The target is a DUF6438 domain-containing protein from Bacteroidota. Its site is a face of β-strands and adjoining loops, where hydrophobic side chains lie among charged ones, and the binder is a nanobody. Nothing here has been tested at the bench: the structures and all effects on binding are a model's predictions.

Target sequence: MKPTLYILLLILFSVSACKTQEKTQDTAVKEDTTIPKETEITQQTDPTPVKESLFITMERTPCLGMCPSYVIWIYNTGRVEYEGRTFAKKEGKHTKTLSKDAMDEITNMIKEIDFFNLEDKYDAQVTDIPSCIISVNLDGKKKKILDRYEGPKTLRNLEKLIDHHVIDDELIKVEE

Starting nanobody: EVQLVESGGGLVQAGGSLRLSCVASGITLEDALMAWYRQPPGNERDWVATIFLDLTAYADSVKGRFTVSRDNAKNTLYLQMNSLEPEDTATYYCWDTESRIWGQGTLVTVSS

In silico complex, binder last:
């Protein structure tokens, strides 16, 4: 009747996985031991490898009217650089850092709209309208799109989402 | 590593013309987002023109006078500057928008 006492053990698959171990003995120990964890994690020869890399570039060009013109750079760290040009609400160089939630929202939309399978160019034979040039680097893929006219609504939603997160009162002017 | 080398600057009289060149290495200009900027003496760098694919765009101050173009076979960007004015006096820079790499610049001086 002892066996039934260990229904837990029987079902456990075996803990067998465990037996490599135990008991007195087994932990063989010989061996293992000892060791301290060294340091491995804090070996410290491993500073956090934070090579910042470009995630998104978005440029809006002028038109004959009063179209805001600017460039946005978003880095994988959430760092934003911004350069406002003609008619931009914020003129000159600015910076901010996006929250993780903002970065996740942008990343999720890039995936949802299937950005990397869109066309390289959405253009028309219409003069003097502004363009949006958007470049994304994500998961080892890189793509640039010229969105001048008749781009997909989903692509324009991504462009607006980027504007929304970047261009607000949290932009800090960079003094030169 | 991206490298940009500008040339073609010099002294020119008002009303004259000049063509600047920017030879690129480490990138392929055919599908790059490129720009020209200029820095007048004692001032900040100002955007002049952008080129990407067949798109060209210009600052209002240079529209109709300046033309940006590209020779993909030579991997070279150009800025043709016509009807030059003393206010066009500046160091002109080629710029790769994604990498944010500048060239060393080429000085243009427009005398009246």
């Amino acid at each position: 009747m002892k066996p039934t006492l260990y229904i837990l053990l029987l079902i456990l698959f075996s803990v067998s996985a465990c037996k490599t171990q135990e008991k007195t003995q087994d932990t063989a120990v010989k061996e293992d031991t000892t060791i301290p964890k060294e340091t491995e994690i804090t070996q410290q020869t491993d500073p956090t490898p934070v090579k910042e890399s470009l995630f998104i570039t978005m440029e809006r060009t002028p038109c004959l009217g009063m179209c805001p013109s600017y460039v946005i750079w978003i880095y994988n760290t959430g760092r934003v650089e911004y350069e406002g040009r003609t008619f931009a609400k914020k003129e000159g160089k600015h910076t901010k850092t996006l929250s993780k939630d903002a970065m996740d929202e942008i990343t999720n939309m890039i995936k949802e709209i299937d950005f990397f399978n869109l066309e390289d160019k959405y253009d028309a034979q219409v003069t003097d309208i502004p363009s949006c040039i958007i470049s994304v680097n994500l998961d080892g893929k890189k793509k640039k799109i010229l969105d001048r006219y008749e781009g997909p609504k989903t692509l324009r939603n991504l462009e607006k989402l980027i504007d929304h997160h970047v261009i607000d009162d949290e932009l800090i002017k960079v003094e030169e | 590593e991206v490298q940009l080398v500008e040339s073609g600057g010099g002294l020119v009289q008002a009303g004259g013309s000049l063509r600047l060149s920017c030879v690129a290495s480490g990138i392929t200009l055919e599908d790059a987002l490129m720009a020209w900027y200029r820095q007048p003496p004692g001032n900040e760098r100002d955007w002049v023109a952008t080129i990407f694919l067949d798109l060209t765009a210009y600052a209002d101050s240079v529209k109709g006078r300046f033309t940006v173009s590209r020779d993909n076979a030579k991997n070279t960007l150009y800025l043709q500057m016509n009807s030059l004015e003393p206010e066009d006096t500046a160091t002109y820079y080629c710029w790769d928008t994604e990498s944010r790499i500048w060239g060393q610049g080429t000085l243009v001086t427009v005398s009246s």

Residues are numbered sequentially along each chain, not by an antibody scheme.

## Round 1: F52W and R100M

Binder Phe52, in CDR2, rests against target Ile133, Lys144 and Leu146. Arg100, in CDR3, lies on target Trp73 and Glu81 and hydrogen-bonds to Tyr75, close to the like-charged Arg79. With F52W and R100M, the variant ranks far lower and is dropped. The model cannot place it reliably, and either the larger ring or the lost arginine could be responsible.

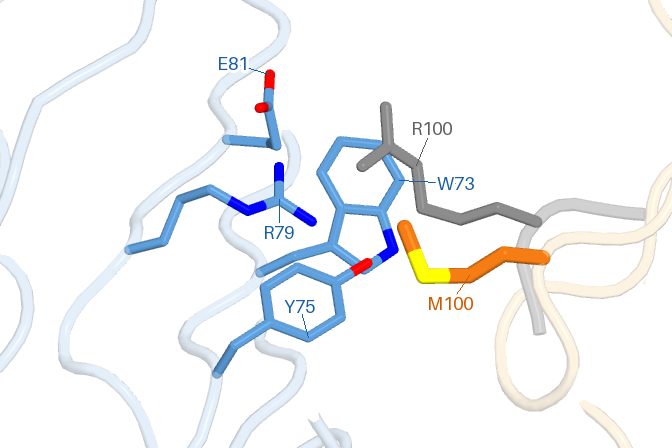
R100M is overlaid on the earlier pose, with the old side chain gray, the new one orange, and target Trp73, Tyr75, Arg79 and Glu81 blue. These views use one predicted model apiece and draw its polar contacts as dashes; the text goes by what most predictions agree on, which may be fewer bonds.

## Round 2: T28D and D31Y

Both substitutions fall in CDR1, where Thr28 has no lasting contact and Asp31 makes a backbone hydrogen bond with target Lys144. The modelled interface improves, and this becomes the working design. Asp28 remains free, Tyr31 keeps the backbone bond, and binder Leu53 now touches target Lys121. The loops may settle differently, but the contacts do not single out either substitution.

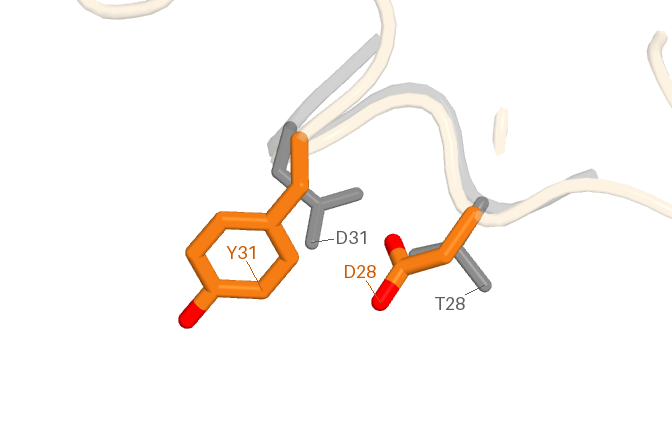
D31Y and T28D are shown, with no target residue near enough to draw.

## Round 3: R100A

R100A trims to a methyl group the binder side chain that meets target Trp73, Tyr75 and Glu81. By the model, the variant is much less likely to bind, so arginine stays. No dependable binding mode emerges, suggesting that the arginine's packing and hydrogen bond help anchor CDR3.

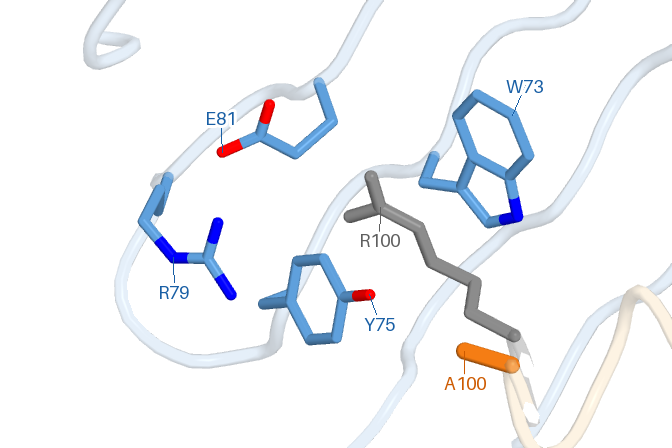
R100A is overlaid on the earlier pose beside target Trp73, Tyr75, Arg79 and Glu81.

## Round 4: L33E

Leu33 in CDR1 touches target Ile133, and L33E puts a carboxylate there. This ranks lower and is set aside. Glu33 still reaches Ile133 and forms a salt bridge with target Lys144, but it sits near target Glu59, and binder Tyr31 loses its backbone bond. Repulsion and the lost bond probably outweigh the new ion pair.

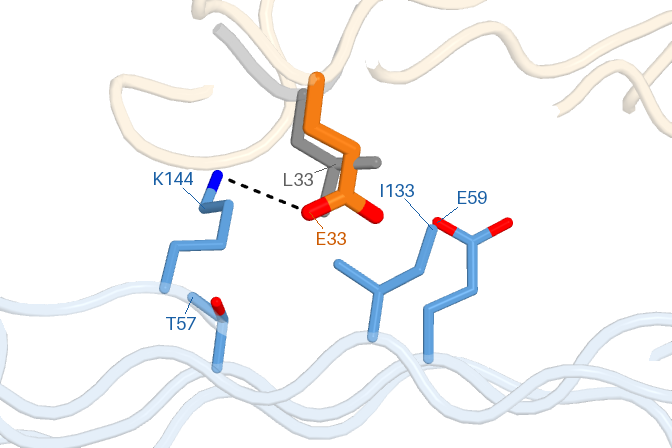
L33E is shown among target Thr57, Glu59, Ile133 and Lys144.

## Round 5: R100F

R100F places an aromatic ring where the binder's arginine lies against target Trp73 and Glu81. The modelled interface deteriorates sharply, leaving the working design unchanged. The variant has no convincing placement. A phenyl ring could in principle stack on tryptophan, but it cannot replace the hydrogen bond to target Tyr75 or complement Glu81, which may be the problem.

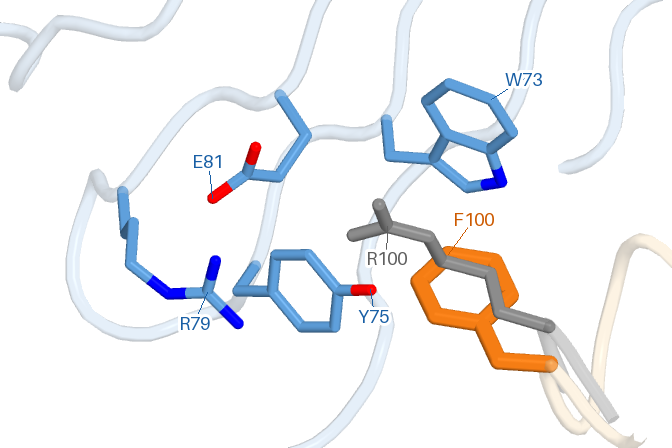
R100F is superimposed on the earlier pose near target Trp73, Tyr75, Arg79 and Glu81.

## Round 6: L55T and E98Y

Leu55 in CDR2 contacts target Ser131, Ile133 and Leu146. Glu98 in CDR3 touches target Leu54, hydrogen-bonds to Ser135 and forms salt bridges with Lys142 and Lys144. Together, L55T and E98Y rank far lower, and neither is kept. The model finds no trustworthy pose. Losing the acid between the lysines is a plausible cause, though the shorter side chain at 55 may contribute.

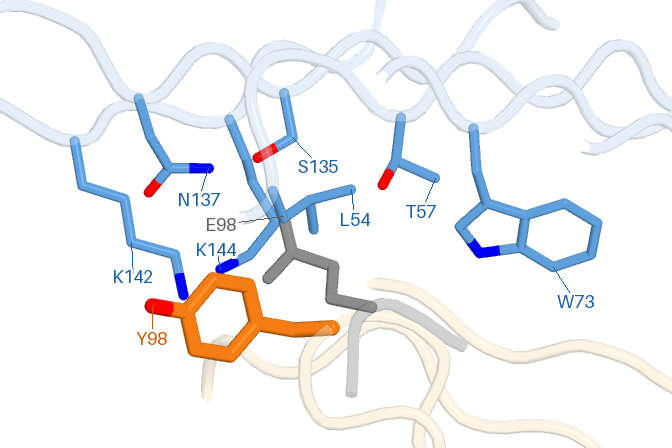
E98Y is overlaid on the earlier pose, with target residues including Leu54, Ser135, Lys142 and Lys144.

## Round 7: R100M

R100M now comes alone, replacing the binder arginine beside target Trp73, Tyr75 and Glu81. Predicted binding becomes far less likely, and the substitution is discarded. The placement is again uncertain, so a long, flexible chain seems insufficient without the charged, hydrogen-bonding tip. This could account for round 1, leaving the effect of F52W unknown.

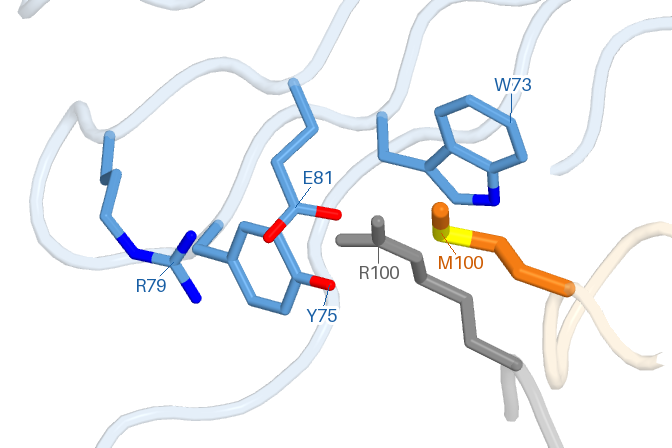
R100M is shown with target Trp73, Tyr75, Arg79 and Glu81.

## Round 8: Y31F and L33I

Y31F removes the hydroxyl from binder Tyr31, whose bond with target Lys144 involves backbone, and L33I reshapes the leucine touching target Ile133. The ranking is essentially unchanged, and the working design stands. Phe31 keeps the backbone bond, while Ile33 touches both Ile133 and Lys144. These conservative changes appear tolerated as a pair, although the added contact brings no evident gain.

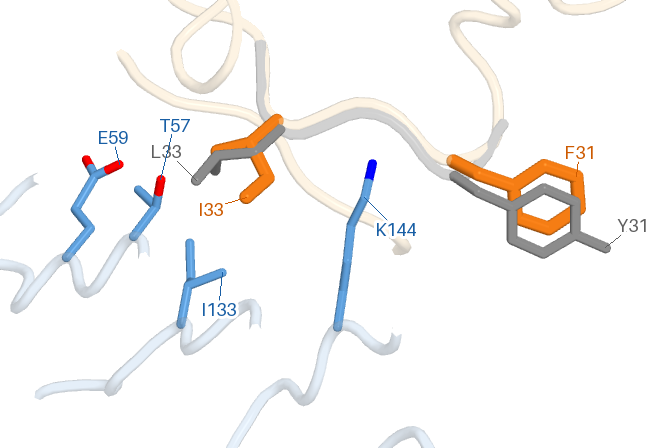
L33I and Y31F appear with target Thr57, Glu59, Ile133 and Lys144.

## Round 9: D54R and E98M

Asp54 in CDR2 pairs with target Lys121 near Asp123, while binder Glu98 pairs with target Lys142 and Lys144. D54R reverses one charge and E98M removes the other. The variant falls far down the ranking and is dropped. It cannot be positioned with confidence, plausibly because the lysines lose their partners, but the two effects cannot be separated.

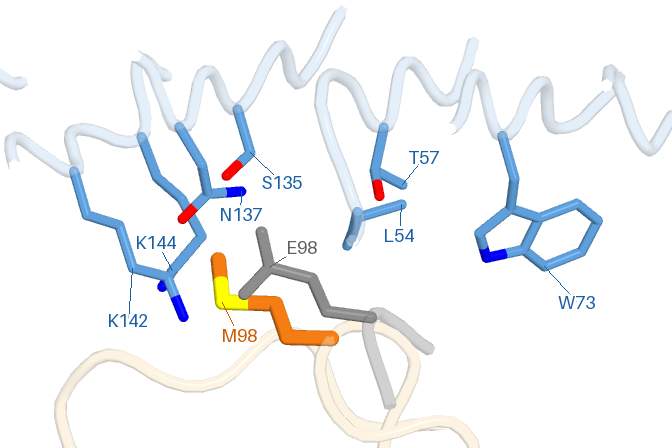
E98M is laid onto the earlier pose, with target residues including Leu54, Ser135, Lys142 and Lys144.

## Round 10: L55Y

L55Y enlarges the CDR2 leucine that sits against target Ser131, Ile133 and Leu146. The variant ranks higher and becomes the working design. Tyr55 retains those contacts, extends to target Thr61 and Arg148, and hydrogen-bonds to Thr61 and Ser131. Binder Arg100 also gains a salt bridge with target Glu81. Tyrosine probably suits this patch because its ring covers the hydrophobic part while its hydroxyl reaches the polar rim.

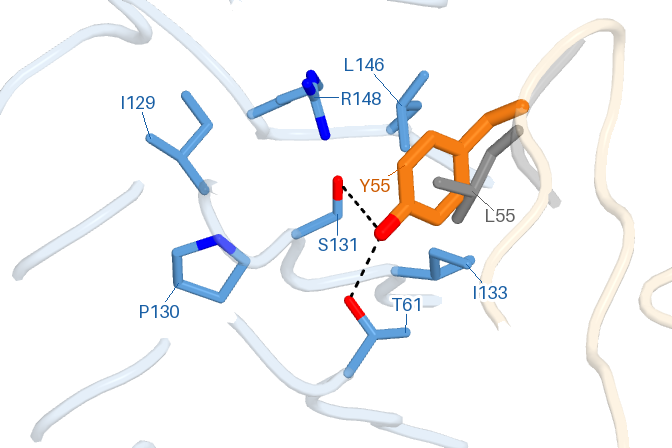
L55Y is shown with target residues including Thr61, Ser131, Ile133, Leu146 and Arg148.

## Round 11: D28S, L33I and S99R

Binder Asp28 in CDR1 and Ser99 in CDR3 have no persistent partners, while Leu33 touches target Ile133. With D28S, L33I and S99R, the model finds binding more likely, and all three carry forward. Ser28 stays free, Ile33 adds contact with target Lys144, and Arg99 sits near the like-charged target Lys142. These contacts do not readily explain the gain, particularly as L33I was part of a neutral pair in round 8.

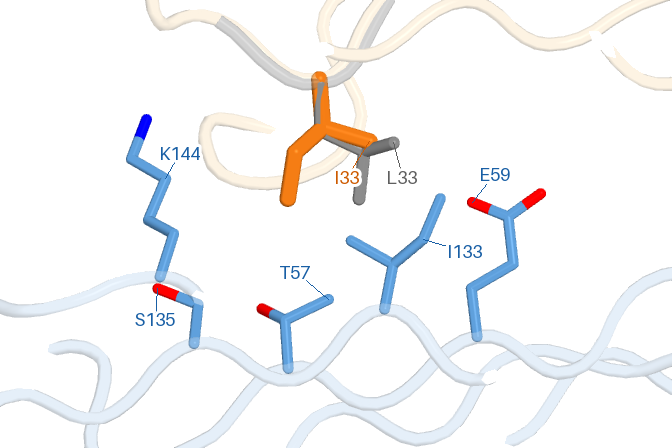
L33I is shown beside target Thr57, Glu59, Ile133, Ser135 and Lys144.

## Round 12: Y55N and R100K

Y55N shortens the binder side chain bonded to target Thr61 and Ser131, and R100K changes the cation at target Trp73, Tyr75 and Glu81. The modelled interface deteriorates, so neither is retained. The nanobody shifts: Asn55 now meets target Met109 and hydrogen-bonds to Asn157 and the Thr154 backbone, while Lys100 pairs with target Asp168. Positive charge at 100 apparently cannot hold the original pose when both ring and guanidinium are gone.

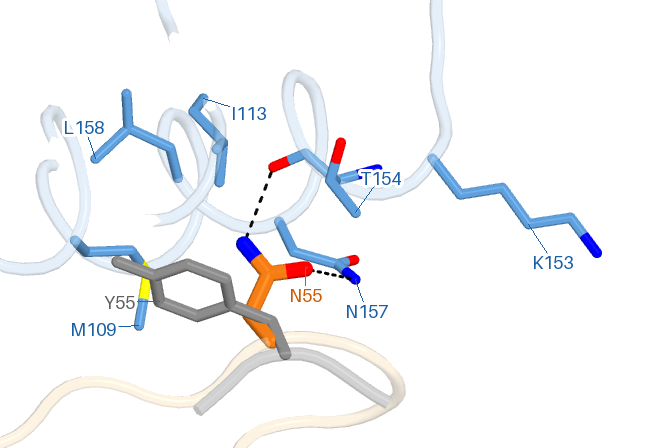
Y55N is shown with the old binder laid onto the new pose, near target residues including Met109, Thr154 and Asn157.

## Round 13: Y55V

Binder Tyr55 spans target Thr61, Ser131, Ile133, Leu146 and Arg148, and Y55V replaces it with a small branched hydrophobe. The result ranks lower, and tyrosine stays. Val55 touches only Leu146, so the loss likely reflects both shorter reach and missing hydrogen bonds.

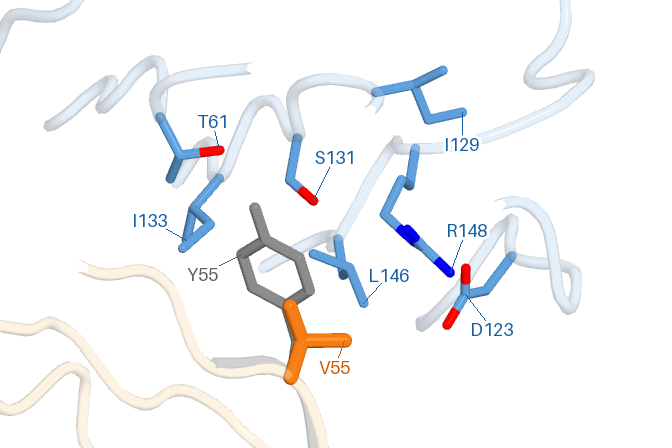
Y55V appears with target residues including Thr61, Ser131, Ile133, Leu146 and Arg148.

## Round 14: F52I, A57I and T97F

In CDR2, Phe52 covers target Ile133, Lys144 and Leu146, and Ala57 touches target Thr61. Thr97 in CDR3 meets target Trp73 through packing and a backbone hydrogen bond. F52I, A57I and T97F together make binding much less likely in the model, and all are discarded. No reliable arrangement is found. Lost aromatic surface at 52 and crowding at 57 or 97 are all possible causes.

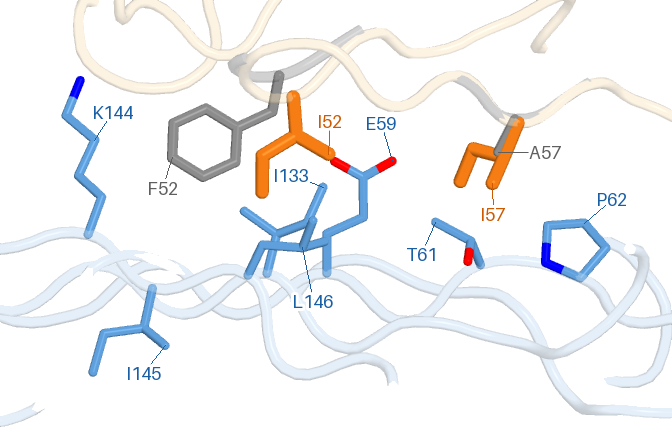
F52I and A57I are overlaid on the earlier pose, with target residues including Thr61, Ile133, Lys144 and Leu146.

## Round 15: Y31I and T50K

Binder Tyr31 has its backbone bond with target Lys144, and Thr50 in CDR2 touches and hydrogen-bonds to target Glu59. With Y31I and T50K, the modelled interface deteriorates severely, and the working design is retained. The variant's position is unresolved. Lysine may be too long to fit despite the nearby acid, or isoleucine may disturb the CDR1 backbone.

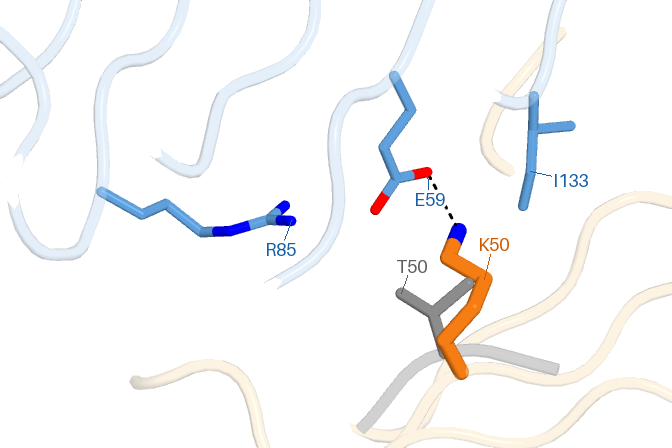
T50K is shown with target Glu59, Arg85 and Ile133.

## What the predictions favor

The best design comes from round 11. It carries T28S, D31Y, L33I, L55Y and S99R relative to the start, ranks far higher, and has a confidently predicted interface.

Final nanobody: EVQLVESGGGLVQAGGSLRLSCVASGISLEYAIMAWYRQPPGNERDWVATIFLDYTAYADSVKGRFTVSRDNAKNTLYLQMNSLEPEDTATYYCWDTERRIWGQGTLVTVSS

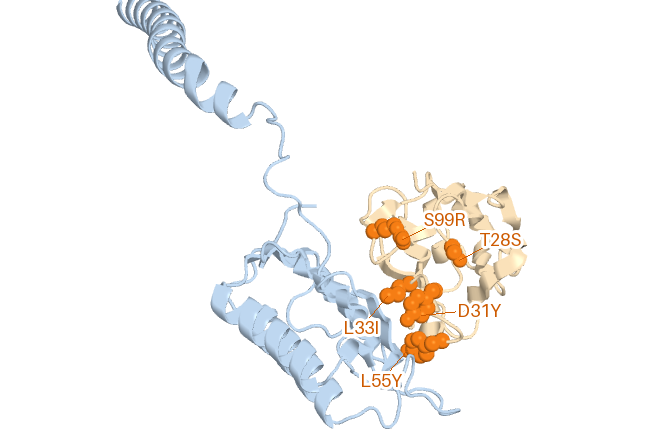
The final complex has the target in pale blue and the binder in pale orange, with side chains that differ from the start as orange spheres.

The predictions favor arginine at binder position 100, against target Trp73, Tyr75 and Glu81, and tyrosine at 55, combining hydrophobic contact with hydrogen bonds to target Thr61 and Ser131. Single substitutions support both, as well as an aliphatic residue over an acid at 33.

Evidence from combined substitutions is less direct, but favors keeping the binder's acids at 54 and 98 opposite the target's lysines, phenylalanine at 52, and small residues at 50, 57 and 97. Tyrosine and phenylalanine both appear acceptable at 31. Framework Tyr37 and Trp47 meet the target around Arg85, but are never varied.

By the model, the things to avoid are an uncharged residue at 100, a short one at 55, and an acid at 33 beside target Glu59.